Fitting an antibody to a polar sheet

How does a protein grip a surface that is already comfortable in water? Our target, a thiamine-binding protein domain-containing protein from Actinomycetota, presents strands rich in threonines and acidic side chains, bordered by loops bearing phenylalanine and proline. A binder must repay each polar group it buries for the water that group loses.

The target sequence: MADITIEFTIEPFTDGAPGAHVTRAIEAVEALGISVEIGPFGSTVRVDETRAGEVLSALTTAAYANGATHVTIDTEKSASA

The starting antibody Fv: VH: QVQLQESGPGLVKPSETLSLTCTVSGFSVTSAQLHWVRQAPGKGLEWLGVIFAGGDTLYNTPFTSRLTISVDTSKNQFSLKLSSVTAADTAVYYCARGYAHYFKHWGQGTLVTVSS VL: EIVLTQSPDFQSVTPKEKVTITCRASQSIGTNLHWYQQKPDQSPKLLIKHADILQSGIPSRFSGSGSGTDFTLTINSLEAEDAATYYCQQASSSPATFGQGTKLEIK

This is the structural model for those sequences.
């Protein structure tokens, strides 16, 4: 059951198409079997509490390894199951 | 406690520049994405643009030539400048803290009237 | 640009009744659909994010559902304080857009 929402924004913003810092971070999360909801202001995953840490590790490692200069992350536990 | 508050002149002459400041507390302007949204009297909501935590901006297409959003980290404020205004720019202007896809914290809004 | 169309534009409702407001997107937006309540002379207030996640401090009589293009906000037992205008919003693609609003009044 997914009870953690992780929302993240990876900069710099690249006009037109996302750069490697964004695409490789998303790929790293998706390689964990977790779907990423992508948007122009950031991306969202919903994940079980026991997997939230590995998502954070994957996205930040891949983003900064591929040219990110700033990563903003918000996590929230939902009250509903 | 997260708070946002808009400030600036309530009356602007046509062809001049509308300038607003949003003062934030409870978070740093460098740690969040910050949006401007407006609402013409009796009308719906229109997203204007965003400044991201690292300083990049993205503007709604009709405003790309007239809109500038900037941040003042020393005052923990961000601002809107909209040039060459007309009566169509009369609206309540909101500053808001955004998350990936939505706007969780809003200022109280400030009415700006464009009139001679 | 993604257009969000709400239905109805206006509804007069008796307290304690169930109210359903719909939002239809012009293209699939997954679950990137968020609901706001706006009372007169107030700023919008986020009620529900990502179609179905109720925000802290919002009464449990509010719920949301849907994915793709069709979304619903439900108020299970309307209270007088729920008289307001309701907006749906997406940011699946730029620009972020809002529905035209649904105004609820109490009979």

Every structure and outcome here is computed from modelled complexes, not measured. Numbering is sequential along each chain; binder residues are marked VH or VL, and unmarked residues are the target's. Each round modifies the incumbent, the best design so far, and is compared with it.

Do VH tyrosine 102 to phenylalanine and VL isoleucine 53 to leucine together hurt binding?

Prediction: No, they help, and both are kept. VH Phe102 still lies against Glu7 but gives up the hydroxyl's hydrogen bond, while VL Leu53 preserves the contact with Arg46. VL Lys49 loses its salt bridge to Glu7, VH Tyr99 settles against that glutamate, and VH His101 engages Glu37. The new contacts may outweigh the lost ones, but neither substitution can claim the credit alone.

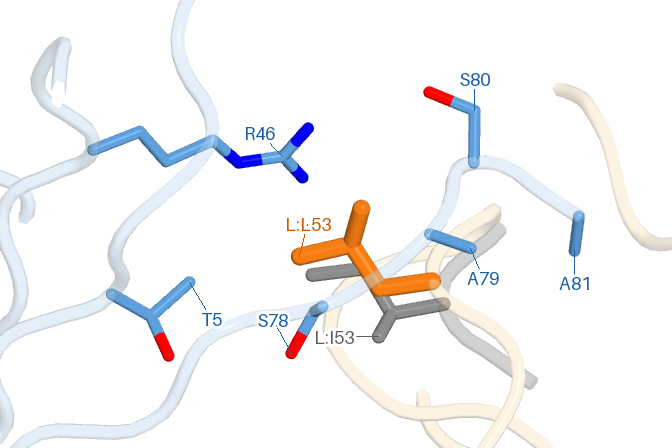
VL isoleucine 53 to leucine near Arg46, Ser78 and Ser80, with the old side chain gray, the new one orange and target residues blue. Only one of the repeated predictions is pictured each time, with dashes for its possible hydrogen bonds; the discussion ignores those that don't recur across predictions.

So if I introduce VH glycine 54 to leucine, does binding go down?

Prediction: No, it goes up, giving a new incumbent. Glycine offers only a backbone hydrogen bond to Glu11. Leucine keeps that bond and rests against Glu11, Pro12 and His70. Covering this patch probably more than repays the contacts lost by VH Ala53 and VH Tyr99.

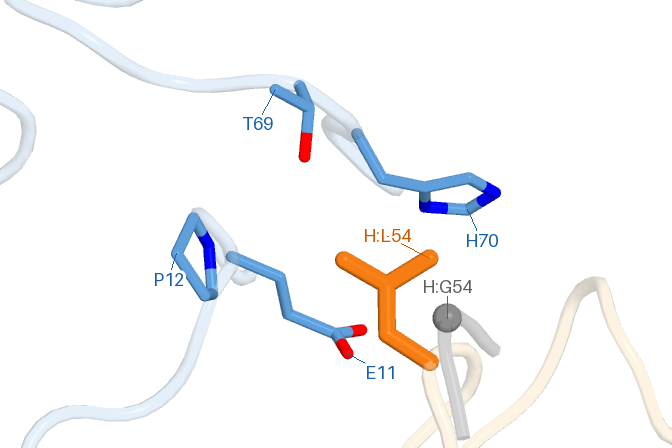
VH glycine 54 to leucine beside Glu11, Pro12, Thr69 and His70.

Weaker or stronger: the binder with VL serine 93 to glutamate?

Prediction: Neither, so the incumbent stays. Both side chains merely graze Pro40, and the added charge finds no partner.

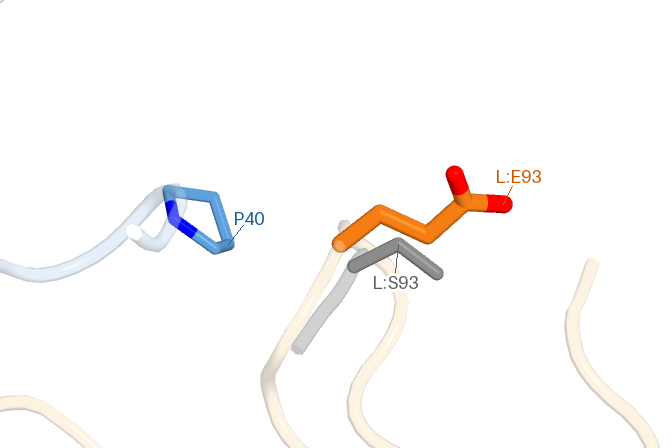
VL serine 93 to glutamate near Pro40.

Do VH phenylalanine 52 to alanine and VL histidine 50 to threonine hurt binding?

Prediction: Yes, badly, and both are discarded. The VH Phe52 ring spans Thr9, Phe13 and Phe41, whereas alanine meets only Glu11 and Phe13. VL His50 hydrogen-bonds to Glu7 and leans on Thr44, whereas threonine just brushes Arg46. Losing either ring could be costly, and this round cannot separate them.

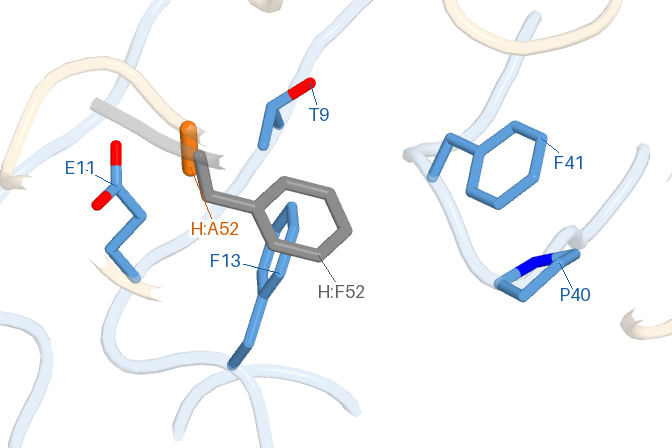
VH phenylalanine 52 to alanine among Thr9, Glu11, Phe13 and Phe41.

If I introduce VL lysine 49 to leucine and VL serine 92 to aspartate, does binding go down?

Prediction: Yes, it drops steeply, and the incumbent stands. The framework lysine makes a hydrogen bond to Thr5 and a salt bridge to Glu76, and leucine can make neither. VL position 92 only skims Ile38 through Pro40 before and after, so the lost lysine is the likelier cause, though another carboxylate facing an acidic target may contribute.

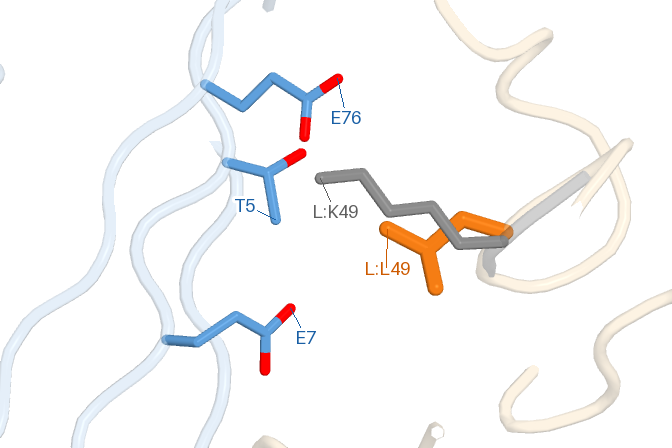
VL lysine 49 to leucine near Thr5, Glu7 and Glu76.

Weaker or stronger: VH leucine 54 to glycine with VL leucine 53 to glutamate?

Prediction: Much weaker, so both leucines stay. Glycine surrenders the side-chain contacts with Glu11, Pro12 and His70, undoing the second round's gain. VL Glu53 trades packing against Arg46 for a salt bridge to it, which does not rescue the design and may itself be a poor exchange.

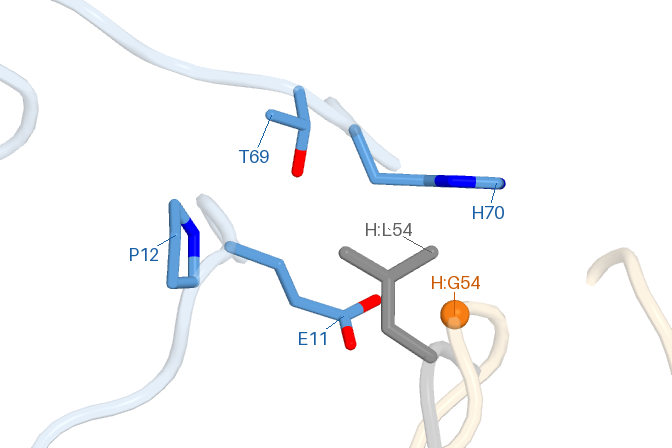
VH leucine 54 to glycine beside Glu11, Pro12, Thr69 and His70.

Does VL isoleucine 29 to valine hurt binding?

Prediction: No, binding is essentially unchanged, and isoleucine stays. Either residue scarcely reaches Glu37, and a new backbone hydrogen bond from VL Thr31 to that glutamate brings no evident benefit.

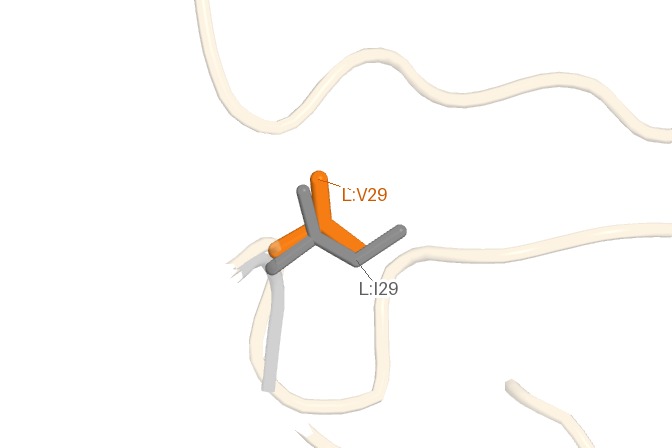
A close view of VL isoleucine 29 to valine.

So if I introduce VL threonine 31 to lysine, does binding go down?

Prediction: No, it holds steady, and the incumbent remains. Threonine only brushes Glu37. You might expect lysine to pair with that acid, but it sits near the like-charged Arg46, apparently at little net cost.

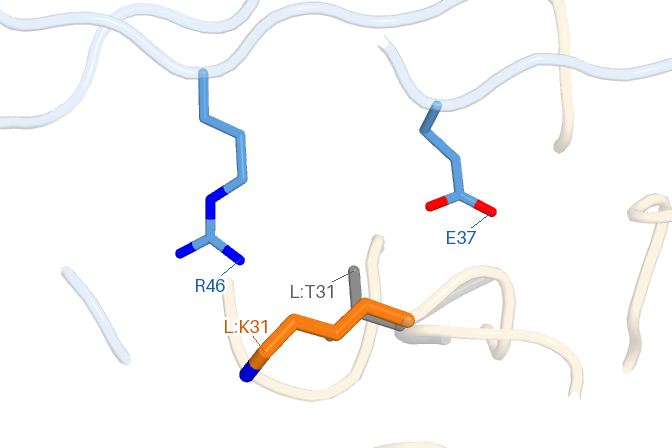
VL threonine 31 to lysine near Glu37 and Arg46.

Weaker or stronger: VL isoleucine 29 to valine with VL threonine 31 to serine?

Prediction: Neither, and the pair is set aside. Valine remains marginal, while serine turns a glancing contact with Glu37 into a hydrogen bond. VH His101 loses its packing against the same glutamate, so the effects may cancel.

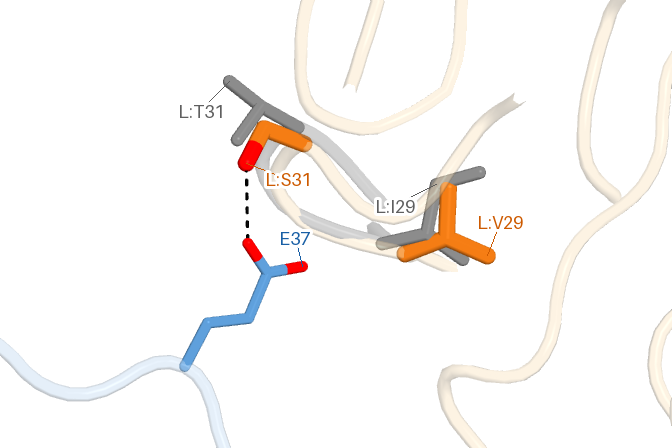
VL threonine 31 to serine and VL isoleucine 29 to valine, with Glu37.

Does VH threonine 30 to serine hurt binding?

Prediction: No, it is about the same, and threonine stays. Both residues sit at the fringe of His70, suggesting that the methyl group contributes little.

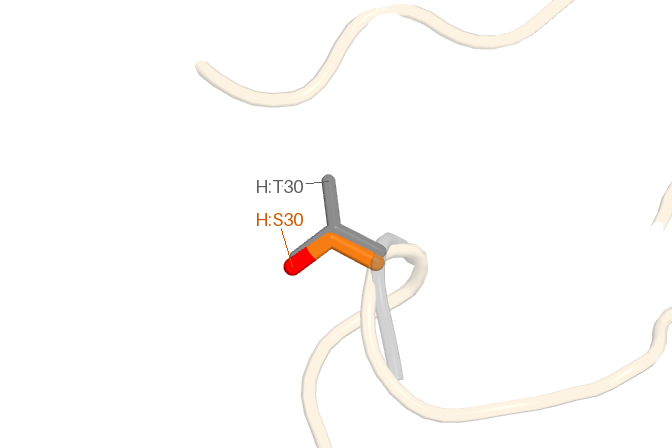
A close view of VH threonine 30 to serine.

If I introduce VL asparagine 32 to serine, does binding fall?

Prediction: No, it holds level, and we keep the incumbent. A backbone hydrogen bond to Glu37 disappears as packing shifts elsewhere. Together with the earlier rounds, this suggests that the loop's bonds to Glu37 count for little.

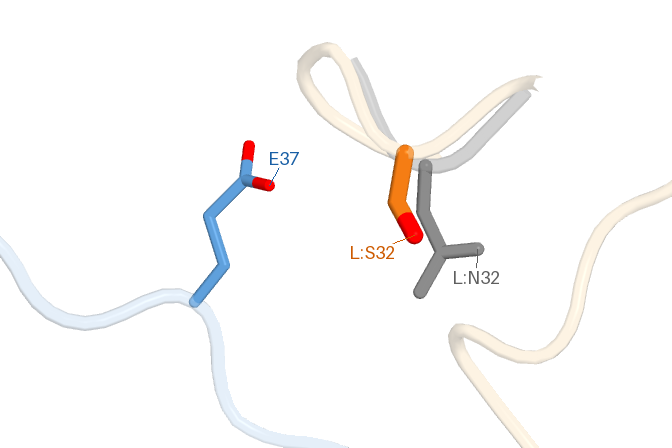
VL asparagine 32 to serine near Glu37.

Weaker or stronger: VH serine 31 to asparagine with VH glycine 98 to serine?

Prediction: Stronger, and this becomes the incumbent. VH Asn31 hydrogen-bonds to His70, which the shorter serine hardly reaches. VH Ser98 grazes Phe41, where glycine has no steady contact. Meanwhile VH Gln33 exchanges its bond to the Phe41 backbone for bonds to Glu11 and Thr72. This wider polar network plausibly explains the gain, which belongs to the pair.

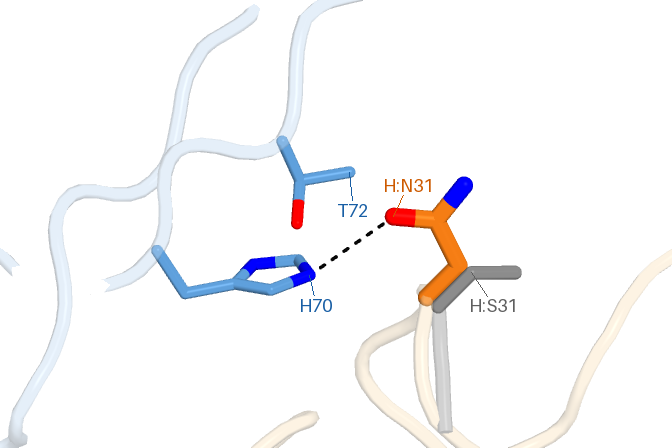
VH serine 31 to asparagine beside His70 and Thr72.

Do VH glutamine 33 to tyrosine and VH tyrosine 99 to lysine hurt binding?

Prediction: Yes, severely, and neither is kept. Glutamine's amide bonds to Thr9, Glu11 and Thr72; tyrosine adds packing but retains only the Glu11 bond. Lysine gains a salt bridge to Asp74 but abandons Glu7. VH Asn31 and VH Phe52 also lose contacts, suggesting that the new ring crowds its neighbours.

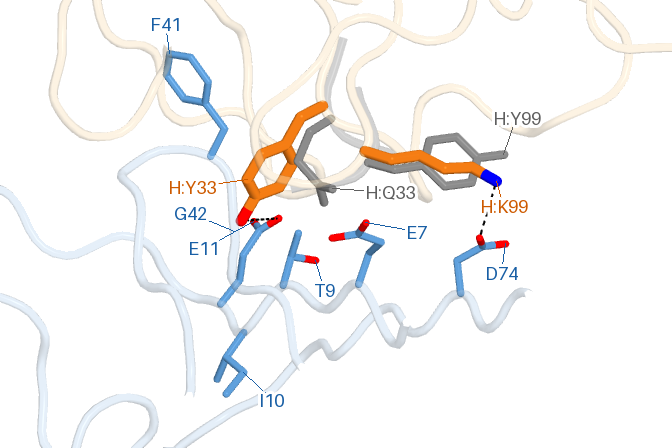
VH glutamine 33 to tyrosine and VH tyrosine 99 to lysine among Glu7, Thr9, Glu11, Phe41 and Asp74.

So if I introduce VH threonine 30 to tyrosine and VH alanine 53 to asparagine, does binding go down?

Prediction: Yes, it drops, and the incumbent holds. Both positions keep their backbone bonds, tyrosine adds packing against His70, and asparagine bonds to Glu11 and Thr72. However, VH Asn31 loses its bond to His70 and VH Gln33 its bond to Glu11. The newcomers seem to compete with the existing network.

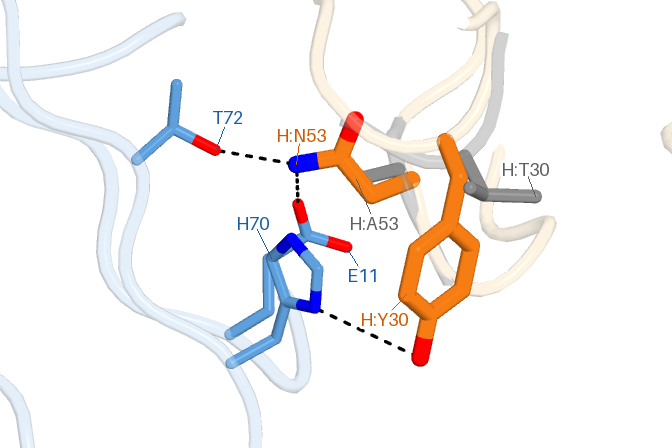
VH alanine 53 to asparagine and VH threonine 30 to tyrosine near Glu11, His70 and Thr72.

Weaker or stronger: VH threonine 30 to leucine with VH alanine 53 to tyrosine?

Prediction: Far weaker, and both are rejected. VH Leu30 loses the backbone bond to His70, and VH Tyr53, though still against His70, loses the one to Glu11. VH Asn31 lets go of His70, and VH Gln33 of Glu11 and Thr72. Added bulk probably pries this polar patch apart.

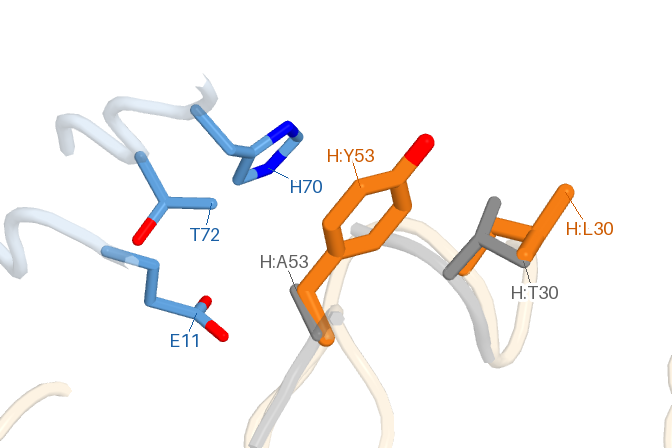
VH alanine 53 to tyrosine and VH threonine 30 to leucine near Glu11, His70 and Thr72.

The best design is therefore the twelfth round's, carrying VH Asn31, VH Leu54, VH Ser98, VH Phe102 and VL Leu53. Its interface is confidently modelled, and it is predicted to bind far better than the starting Fv.

Its sequence: VH: QVQLQESGPGLVKPSETLSLTCTVSGFSVTNAQLHWVRQAPGKGLEWLGVIFALGDTLYNTPFTSRLTISVDTSKNQFSLKLSSVTAADTAVYYCARSYAHFFKHWGQGTLVTVSS VL: EIVLTQSPDFQSVTPKEKVTITCRASQSIGTNLHWYQQKPDQSPKLLIKHADLLQSGIPSRFSGSGSGTDFTLTINSLEAEDAATYYCQQASSSPATFGQGTKLEIK

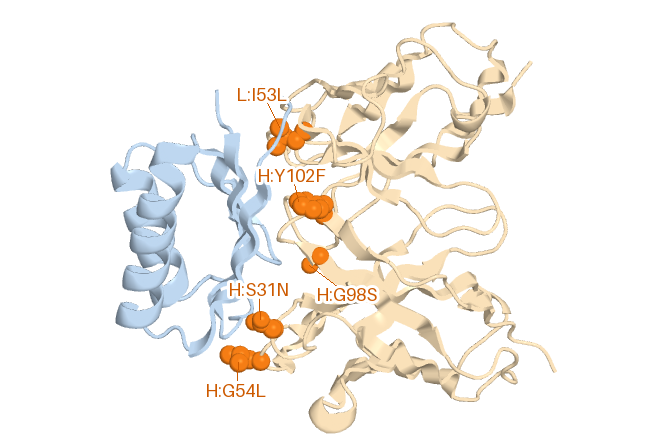
The final complex, with the target pale blue, the binder pale orange and the substituted side chains as orange spheres.

What, then, does this target want? On its loops, the predictions favor hydrophobic cover: an aromatic ring at VH 52 against Phe13 and Phe41, leucine at VH 54 over Pro12, and a pocket for Phe41 lined by VH His35, VH Trp47, VH Val50, VL Ala91 and VL Ala96. On its strands, they favor amides at VH 31 and VH 33 for His70, Thr9, Glu11 and Thr72, lysine at VL 49 for Glu76, rings at VL 50, VH 99 and VH 102 around Glu7, and leucine at VL 53 against Arg46. Of these, only VH Leu54 is tested alone; the rest are inferred from paired substitutions or modelled contacts.

The predictions are indifferent to the substitutions tried at VL 29, 31, 32 and 93. They disfavor stripping away the anchoring rings or lysine, and crowding VH 30, 33 and 53 with larger side chains, even when the change brings a new hydrogen bond.